# Mutating an antibody Fv against a *Methanosalsum natronophilum* oxidase family protein

The surface covered by this antibody Fv centered on a short helix bearing acidic and aromatic side chains, bordered by strands and lysine-containing loops. It belonged to a pyridoxamine 5'-phosphate oxidase family protein from *Methanosalsum natronophilum*.

Target sequence: MKADLRYLFDTYSLAALATSDHDNRPYINLVTVAVTQDLKHILFSTNMFTQKYNNISNNPKVSLLLDSRKNSITDLYDAIAVTVIGTCTELGSDELPYFLEIYLNKNPELADFVHSKDNVLFKVEVEKYILVKNFKDVFELNMNVS

Starting Fv: VH: EVQLQQSGPELVQPGASVKISCKTSGYTFTSKIIHWVKQSHGKSLEWIGGIFPSSGDTSYKQSFKDKATLTVDKSSSTAYMELNSLTSEDSAVYYCATSGKGYWGQGTLVTVSA VL: DILLTQSPAILSVSPGERVSFSCRASQSVYDILHWFQQRINGSPRLLIEYADKLQSGIPSRFSGSGSGTDFTLTINSVESEDIADYYCQQGLEYPLTFGSGTKLEIK

In silico complex, binder last:
């Protein structure tokens, strides 16, 4: 299972982020992600003036979906997907170099975006991974985050 | 309320080692990096290094890489810094700090007597 | 390492005056520059995060500005409780670095 997770996060960088507003309405959008080596944290950047930022500020519980779709006829059987369940927090200013290195090593073209005014880096403390393979095979990995 | 409580002052001889503790409370210990900072008398602040309790990963300023060792004990929510082979140049106040709202410990005075 | 140069080393002002502290970085740190206050015998206290974001509980007479390499901390009307050393710190990369500090004195 961990090998499949590393494959997904090493190969793909775009994930669907699910947040909810104050009325519990789901909101889904794309974010560019990186994962820590130990799989305990997922990083993404966003602008402060977006719906997802407002949603996270009111409710930090989020989900992410990352998958290997190629838009080919074989995706039904060959694609693998992971759902991430976690809690999102904005990074503190003094821990930025540690997490930025991880984020930018994966996504070097985003250096100017991440450093732009009013853009912030979030970390998702991962509670659980749910991996789907071979159309219907489901695997769960619980992260012991306290 | 977030608190970082450091161990008391140390008076030590040259060549000895000292281990400073930083006990945290009021937040999830594994969620924030702990940094250590040196302040010599009449001088500015100097970053020693940091440790992420979740992973145990450390980062050090190059000049402290052979001087300081950072560790954590998750069960007691306590961070430690060990300074080895002490000289008079190591006499200073040492702070621990966590990320976010800029919470700092009260400082630990280390005096290396000649 | 990113060098932060603070000037002047000492500011001596009268109560109620406006005072500005300068911090210059050896390379762009974007807006990832923070300001700390340290009173005598105290621990550093975060005043401003990300160049201009005033921290909760800090008086509104404090403000920050700048980006790239040139940054300013301003106290609009100095009070006696503001007697302290002031430090800038960059958070862009390790090693984290601090300026040499500016001491604020009241005449």
């Amino acid at each position: 299972m961990k090998a499949d997770l590393r494959y997904l996060f090493d190969t793909y960088s775009l994930a669907a982020l699910a947040t909810s507003d104050h009325d519990n309405r789901p909101y889904i959008n794309l974010v560019t992600v990186a994962v820590t080596q130990d799989l305990k944290h997922i990083l993404f950047s966003t602008n402060m003036f977006t719906q997802k930022y407002n949603n996270i500020s009111n409710n930090p519980k989020v989900s992410l979906l990352l998958d290997s779709r190629k838009n080919s006829i074989t995706d039904l059987y060959d694609a693998i997907a992971v759902t991430v369940i976690g809690t999102c927090t904005e990074l503190g200013s003094d821990e930025l170099p540690y997490f930025l290195e991880i984020y930018l090593n994966k996504n070097p073209e985003l250096a100017d975006f991440v450093h732009s005014k009013d853009n912030v880096l979030f970390k998702v403390e991962v509670e659980k991974y749910i991996l789907v393979k071979n159309f219907k095979d489901v695997f769960e990995l619980n992260m012991n985050v306290s | 309320e977030v608190q970082l409580q450091q161990s008391g002052p140390e008076l030590v001889q040259p060549g000895a080692s000292v281990k400073i503790s930083c006990k945290t409370s009021g937040y999830t210990f594994t969620s924030k990096i702990i940094h250590w900072v040196k302040q010599s008398h009449g001088k500015s602040l100097e970053w020693i290094g940091g440790i992420f309790p979740s992973s145990g990963d450390t980062s050090y300023k190059q000049s402290f890489k052979d001087k300081a060792t950072l560790t954590v004990d998750k069960s007691s929510s306590t961070a430690y810094m060990e300074l080895n082979s002490l000289t008079s140049e190591d006499s200073a106040v040492y702070y621990c700090a966590t990320s976010g709202k800029g919470y700092w410990g009260q400082g630990t005075l280390v005096t290396v007597s000649a | 390492d990113i060098l932060l140069t603070q000037s002047p080393a000492i500011l001596s002002v009268s109560p109620g005056e406006r005072v500005s502290f300068s911090c210059r970085a050896s390379q762009s740190v974007y807006d990832i520059l923070h300001w700390f206050q340290q009173r005598i015998n105290g621990s550093p206290r975060l005043l401003i995060e990300y160049a201009d974001k005033l921290q909760s509980g800090i008086p509104s007479r404090f403000s920050g500005s700048g980006s790239g390499t040139d940054f300013t901390l301003t106290i609009n009307s100095v009070e006696s409780e503001d007697i302290a050393d002031y430090y800038c710190q960059q958070g862009l990369e390790y090693p984290l670095t601090f300026g040499s500090g500016t001491k604020l004195e009241i005449k």

All structures and outcomes here were computed, and none was confirmed by experiment. Numbering runs sequentially along each chain. Antibody residues are marked heavy-chain or light-chain, and unmarked residues belong to the target.

In the starting model, heavy-chain I33 and F52 lay against Y98 and F99 on the helix, while the light chain surrounded S93 and reached H115 and K117. Each step was compared with the current lead, the best design up to that point.

## Step 1: heavy-chain K32->I

Heavy-chain K32->I reduced predicted binding and was dropped. This CDR-H1 lysine had only grazed E95. Its positive charge may have suited the acidic helix, but the mutant could not be placed reliably, so the contacts did not settle the cause.

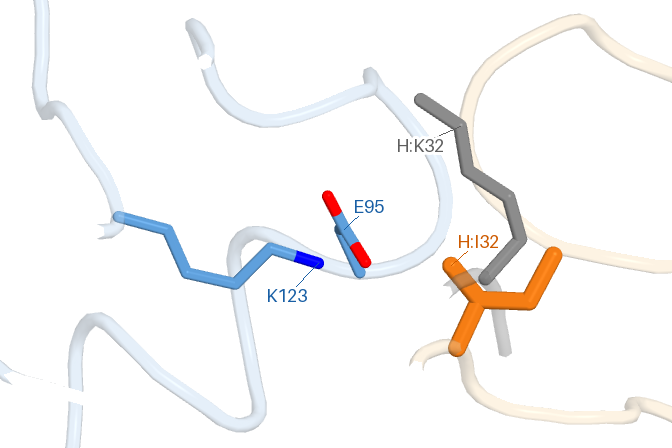
Heavy-chain K32->I near E95 and K123, with the old side chain gray, the new one orange and target residues blue. Throughout, dashed lines are the polar contacts of just the one model drawn; only those that persist from model to model count as bonds in the text.

## Step 2: heavy-chain I33->L and G100->L, light-chain G91->L

Introducing these three leucines was computed to be unfavorable, and the starting design stayed. Heavy-chain I33 had rested against E95, Y98 and F99, while both CDR3 glycines skimmed the start of the helix. No dependable pose emerged. Leucine may have crowded the glycine sites or fitted less well than the differently branched isoleucine.

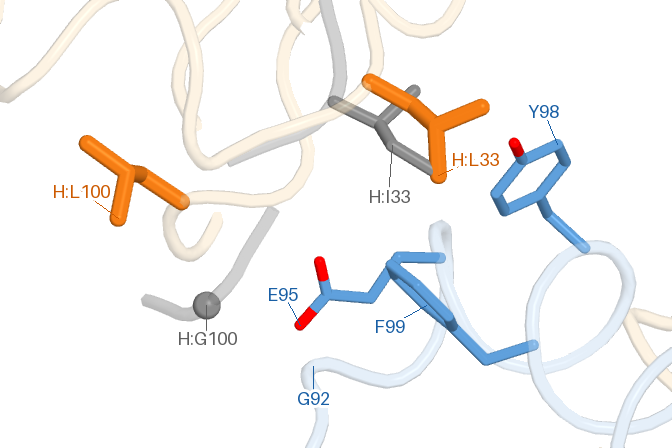
Heavy-chain I33->L and G100->L with G92, E95, Y98 and F99.

## Step 3: light-chain Y30->G

Predicted affinity decreased with light-chain Y30->G, so the tyrosine was kept. Its ring, in CDR-L1, had leaned on H115. The mutant's placement was uncertain, but glycine offers no side chain for such packing and may also have loosened the loop.

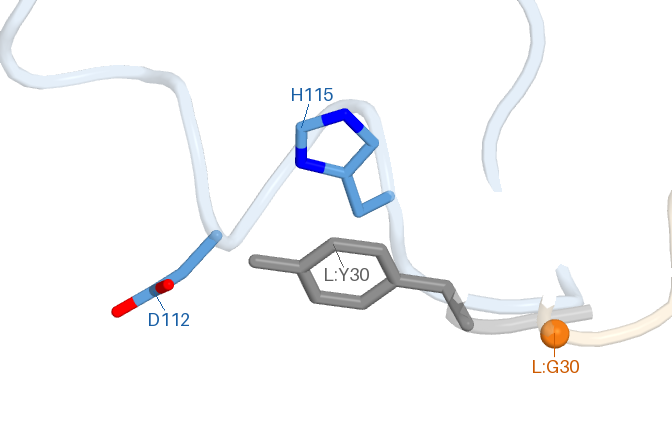
Light-chain Y30->G beside D112 and H115.

## Step 4: heavy-chain K32->Y, I33->Y and S54->E

This combination was inferior by the score and was discarded. It altered the lysine near E95, the isoleucine against the helix, and a CDR-H2 serine whose backbone had hydrogen-bonded to K40. Tyrosine may have been too large at heavy-chain position 33, although there was no trustworthy structure to test that idea.

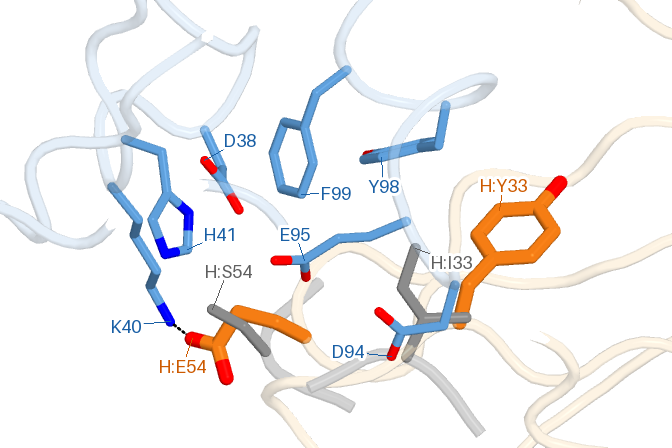
Heavy-chain I33->Y and S54->E amid target residues including K40, E95, Y98 and F99.

## Step 5: light-chain Y50->S and D52->E

These CDR-L2 mutations gave a predicted loss, leaving the current lead in place. Light-chain Y50 had covered S93, and light-chain D52 had formed a salt bridge with K117. The new arrangement was unresolved. Serine plausibly gave up packing surface, while glutamate kept the charge but may have held it too far out.

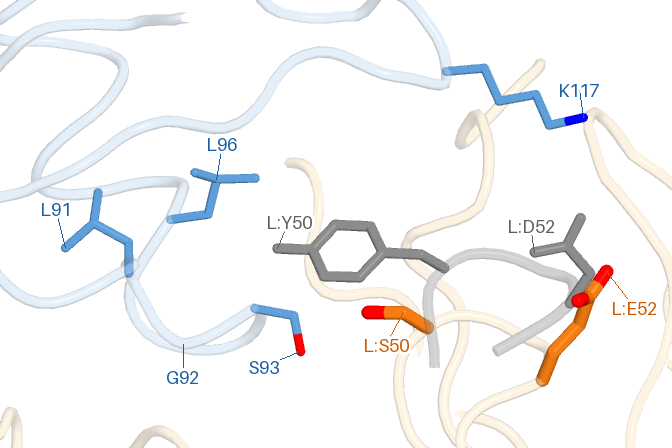
Light-chain Y50->S and D52->E near S93, L96 and K117.

## Step 6: heavy-chain I33->R, light-chain L92->Y

Predicted binding was reduced by this pair, and neither mutation was kept. Arginine put a long, charged side chain where isoleucine had met Y98 and F99, and tyrosine enlarged a CDR-L3 residue that had contacted H115. The model found no convincing placement. Every replacement of heavy-chain I33 had accompanied a loss, though always alongside other mutations.

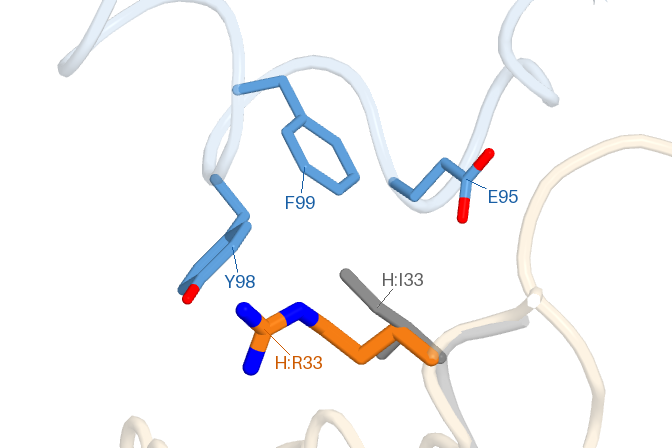
Heavy-chain I33->R, laid onto the earlier design's pose, with E95, Y98 and F99.

## Step 7: heavy-chain S54->D and T98->I

Predicted affinity increased with these two mutations, and the variant became the current lead. Heavy-chain position 54 exchanged its backbone hydrogen bond to K40 for packing against H41. Heavy-chain position 98, in CDR-H3, only brushed D94 before and after. An aspartate near K40 may have been electrostatically helpful, but no salt bridge appeared in this model, and the contacts did not clearly explain the gain.

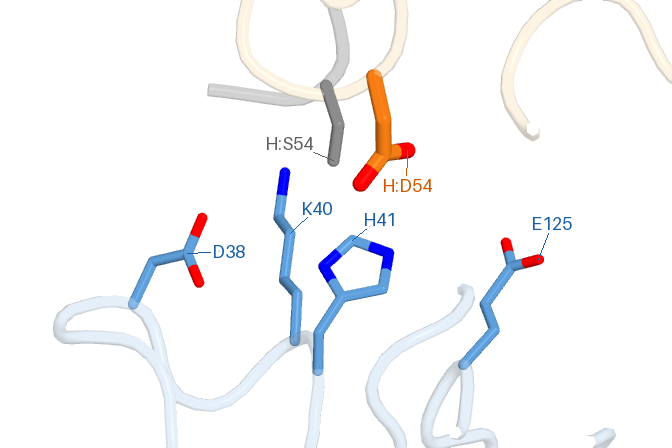
Heavy-chain S54->D among D38, K40, H41 and E125.

## Step 8: heavy-chain D54->L, light-chain Y94->R

A large predicted loss followed these mutations, and both were rejected. In the current lead, light-chain Y94 of CDR-L3 hydrogen-bonded to the D94 backbone and lay against P97 and Y98, while heavy-chain D54 met H41. The mutant lacked a reliable pose. Arginine probably could not reproduce the ring's fit, and leucine removed a negative charge near K40. Either could have mattered.

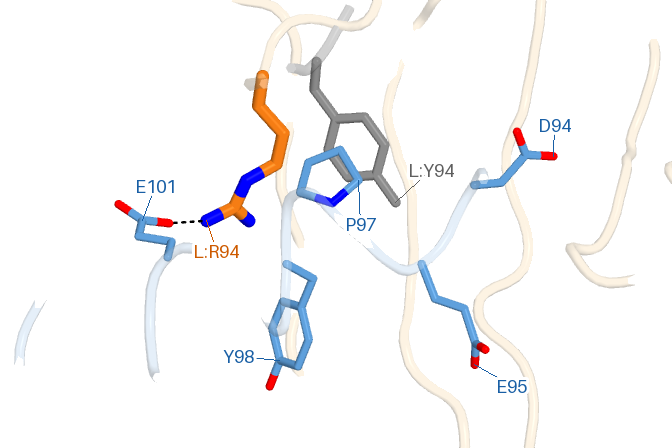
Light-chain Y94->R with D94, E95, P97, Y98 and E101.

## Step 9: light-chain G91->S

Light-chain G91->S improved predicted binding and was carried forward. The CDR-L3 glycine had made only glancing contact with S93, L96 and P97, whereas serine hydrogen-bonded to the S93 backbone. Light-chain L96 lost its packing against D94, a cost the new bond apparently outweighed. Because this mutation came alone, the gain could be assigned to it: a small polar residue seemed to suit the start of the helix.

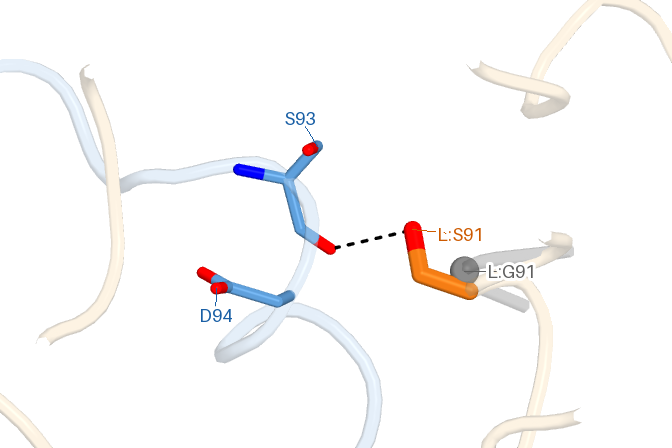
Light-chain G91->S beside S93 and D94.

## Step 10: heavy-chain F52->Y, light-chain Y94->F

Together, these aromatic exchanges were inferior by the score and were set aside. Heavy-chain Y52 kept the packing against H41, Y98 and F99 and added a hydrogen bond to H41, while light-chain I32 gained contact with L96. Light-chain F94 still met P97 and Y98 but, lacking a hydroxyl, lost the hydrogen bond to the D94 backbone. That bond may have been worth more than the additions.

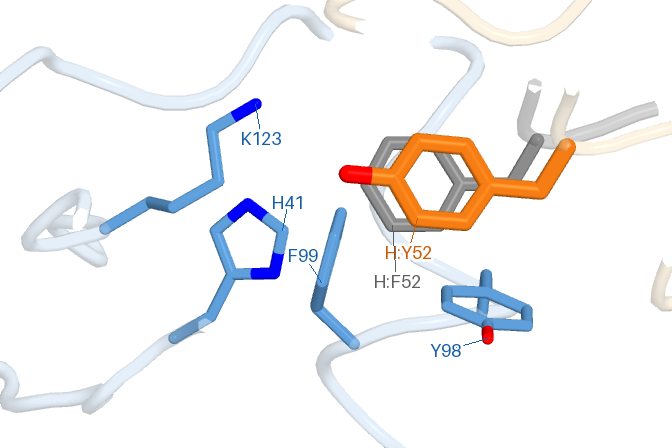
Heavy-chain F52->Y with H41, Y98, F99 and K123.

## Step 11: heavy-chain I98->T, light-chain K53->R and L92->V

This trio was computed to be favorable and became the current lead. Light-chain K53 had paired with D118 but sat near the like charge of K117. Arginine kept the packing against M48, avoided that repulsion and paired with E90 instead. Light-chain V92 loosened the contact with H115, and the restored heavy-chain T98 still only grazed D94.

Elsewhere, heavy-chain H35 gained a hydrogen bond to D94, light-chain D31 a salt bridge with K117, and light-chain I32 packing against L96. Better charge matching may have contributed, though no mutation was isolated.

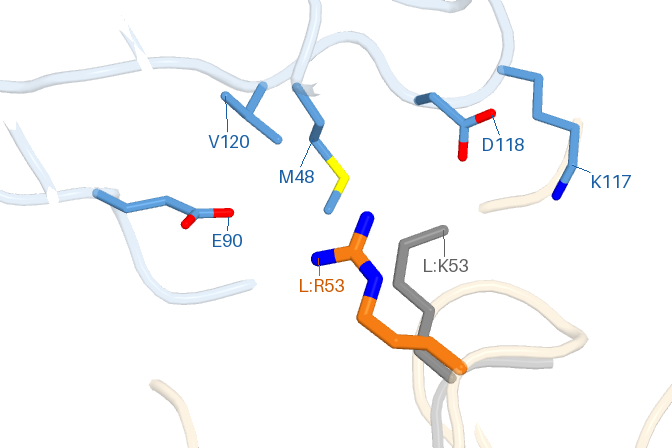
Light-chain K53->R among M48, E90, K117, D118 and V120.

## Step 12: heavy-chain D57->S and T98->Y, light-chain S91->G

Predicted affinity decreased sharply with this set, and the current lead stood. Heavy-chain D57 had packed against Y98 and hydrogen-bonded to it, and light-chain S91 had bonded to the S93 backbone. The complex could not be modelled with confidence. Undoing step 9 probably hurt, but the shorter side chain near Y98 or the added bulk near D94 could have shared the blame.

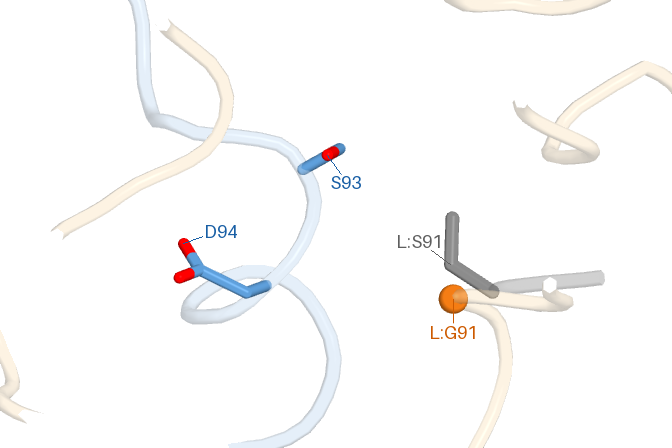
Light-chain S91->G next to S93 and D94.

## Step 13: light-chain D31->R, Y50->V and D52->Q

The triple mutant was far inferior by the score and was not retained. Both aspartates had formed salt bridges with K117. Light-chain R31 instead lay along K117 and hydrogen-bonded to the backbones of S116 and N119, while light-chain Q52 scarcely reached the lysine. Light-chain V50 gave up most contact with S93. Light-chain E49 gained a bond to the S93 backbone, but light-chain Y94 lost its bond to D94. The new hydrogen bonds apparently could not replace charge pairing and aromatic packing.

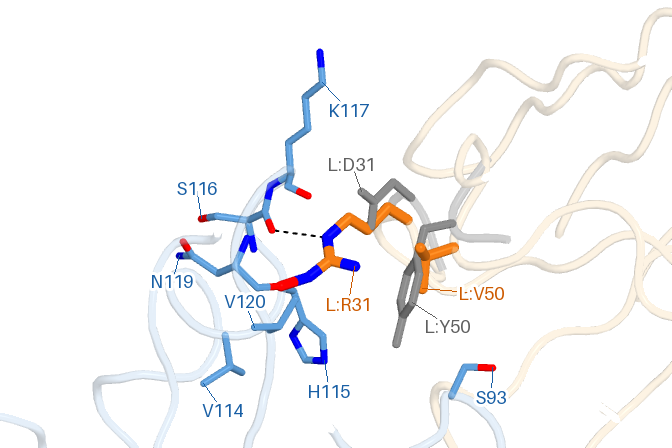
Light-chain D31->R and Y50->V near S93, S116, K117 and N119.

## Step 14: light-chain S91->N and L96->M

These CDR-L3 mutations greatly reduced predicted binding and were dropped. Light-chain N91 hydrogen-bonded to S93, though no longer to its backbone, and pressed against S93 and D94. Light-chain M96 also moved into contact with D94. However, light-chain H34 lost its packing against S93, light-chain R53 its salt bridge with E90, and light-chain Y94 its bond to the D94 backbone. The longer side chains may have pushed their neighbors out of position.

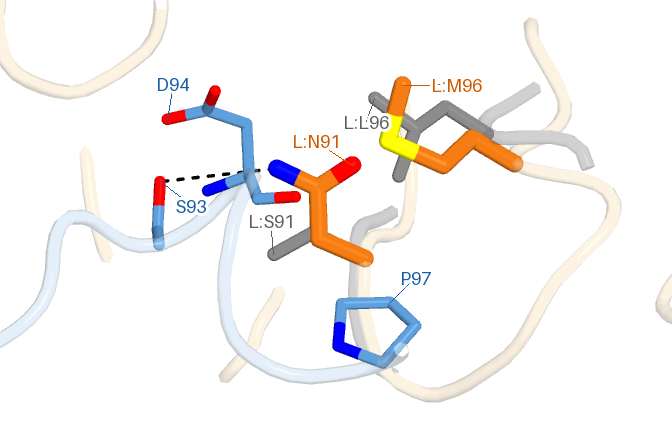
Light-chain S91->N and L96->M with S93, D94 and P97.

## Step 15: heavy-chain F52->Y and S55->N

This CDR-H2 pair produced a predicted gain and was adopted. Heavy-chain Y52 stayed against Y98 and F99, left H41 and hydrogen-bonded to K123. Heavy-chain N55 formed a hydrogen bond to Y98, which serine had hardly reached. Light-chain R53 lost its salt bridge with E90. The same tyrosine had accompanied a loss in step 10, suggesting that the partner mutation made the difference between the outcomes.

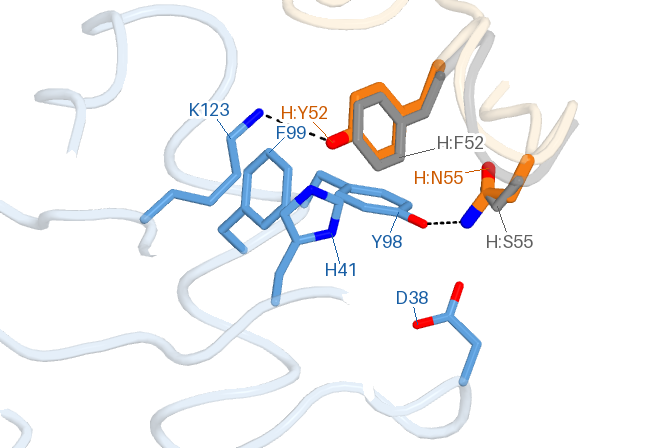
Heavy-chain F52->Y and S55->N with D38, H41, Y98, F99 and K123.

## The resulting design

The step 15 design was the best overall, far superior to the start by the score.

Final Fv: VH: EVQLQQSGPELVQPGASVKISCKTSGYTFTSKIIHWVKQSHGKSLEWIGGIYPDNGDTSYKQSFKDKATLTVDKSSSTAYMELNSLTSEDSAVYYCATSGKGYWGQGTLVTVSA VL: DILLTQSPAILSVSPGERVSFSCRASQSVYDILHWFQQRINGSPRLLIEYADRLQSGIPSRFSGSGSGTDFTLTINSVESEDIADYYCQQSVEYPLTFGSGTKLEIK

It carried heavy-chain F52->Y, S54->D and S55->N, with light-chain K53->R, G91->S and L92->V. In its confidently predicted interface, heavy-chain D54 formed a salt bridge with K40 despite the nearby D38, and light-chain R53 paired with D118.

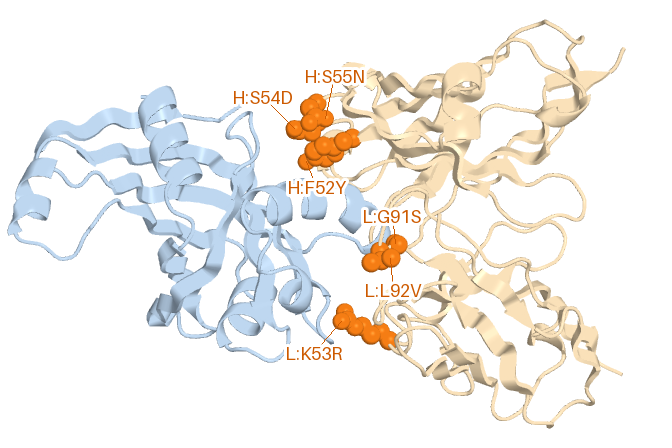
The whole final complex, with the target pale blue, the binder pale orange and side chains that differ from the start as orange spheres.

## What the predictions favored

On the helix, the predictions favored hydrophobic packing edged with hydrogen bonds. Heavy-chain I33 and an aromatic ring at heavy-chain position 52 lay against Y98, while polar heavy-chain N55 and D57 bonded to it. Heavy-chain H35 and S99, never varied, held D94 and E95. The backbone of S93 and D94 suited a small serine at light-chain position 91 and a tyrosine at light-chain position 94.

Around the rim, the preferred designs matched charges, with heavy-chain D54 facing K40, light-chain D52 facing K117, and light-chain R53 near acidic residues. They also kept heavy-chain K32 and the rings of light-chain Y30 and Y50, which covered H115 and S93.

The predictions argued against removing those rings, stripping the acids near K117, replacing heavy-chain I33 or light-chain Y94, and crowding S93 and D94. Most of these warnings came from combined mutations, so they were less certain for any single position.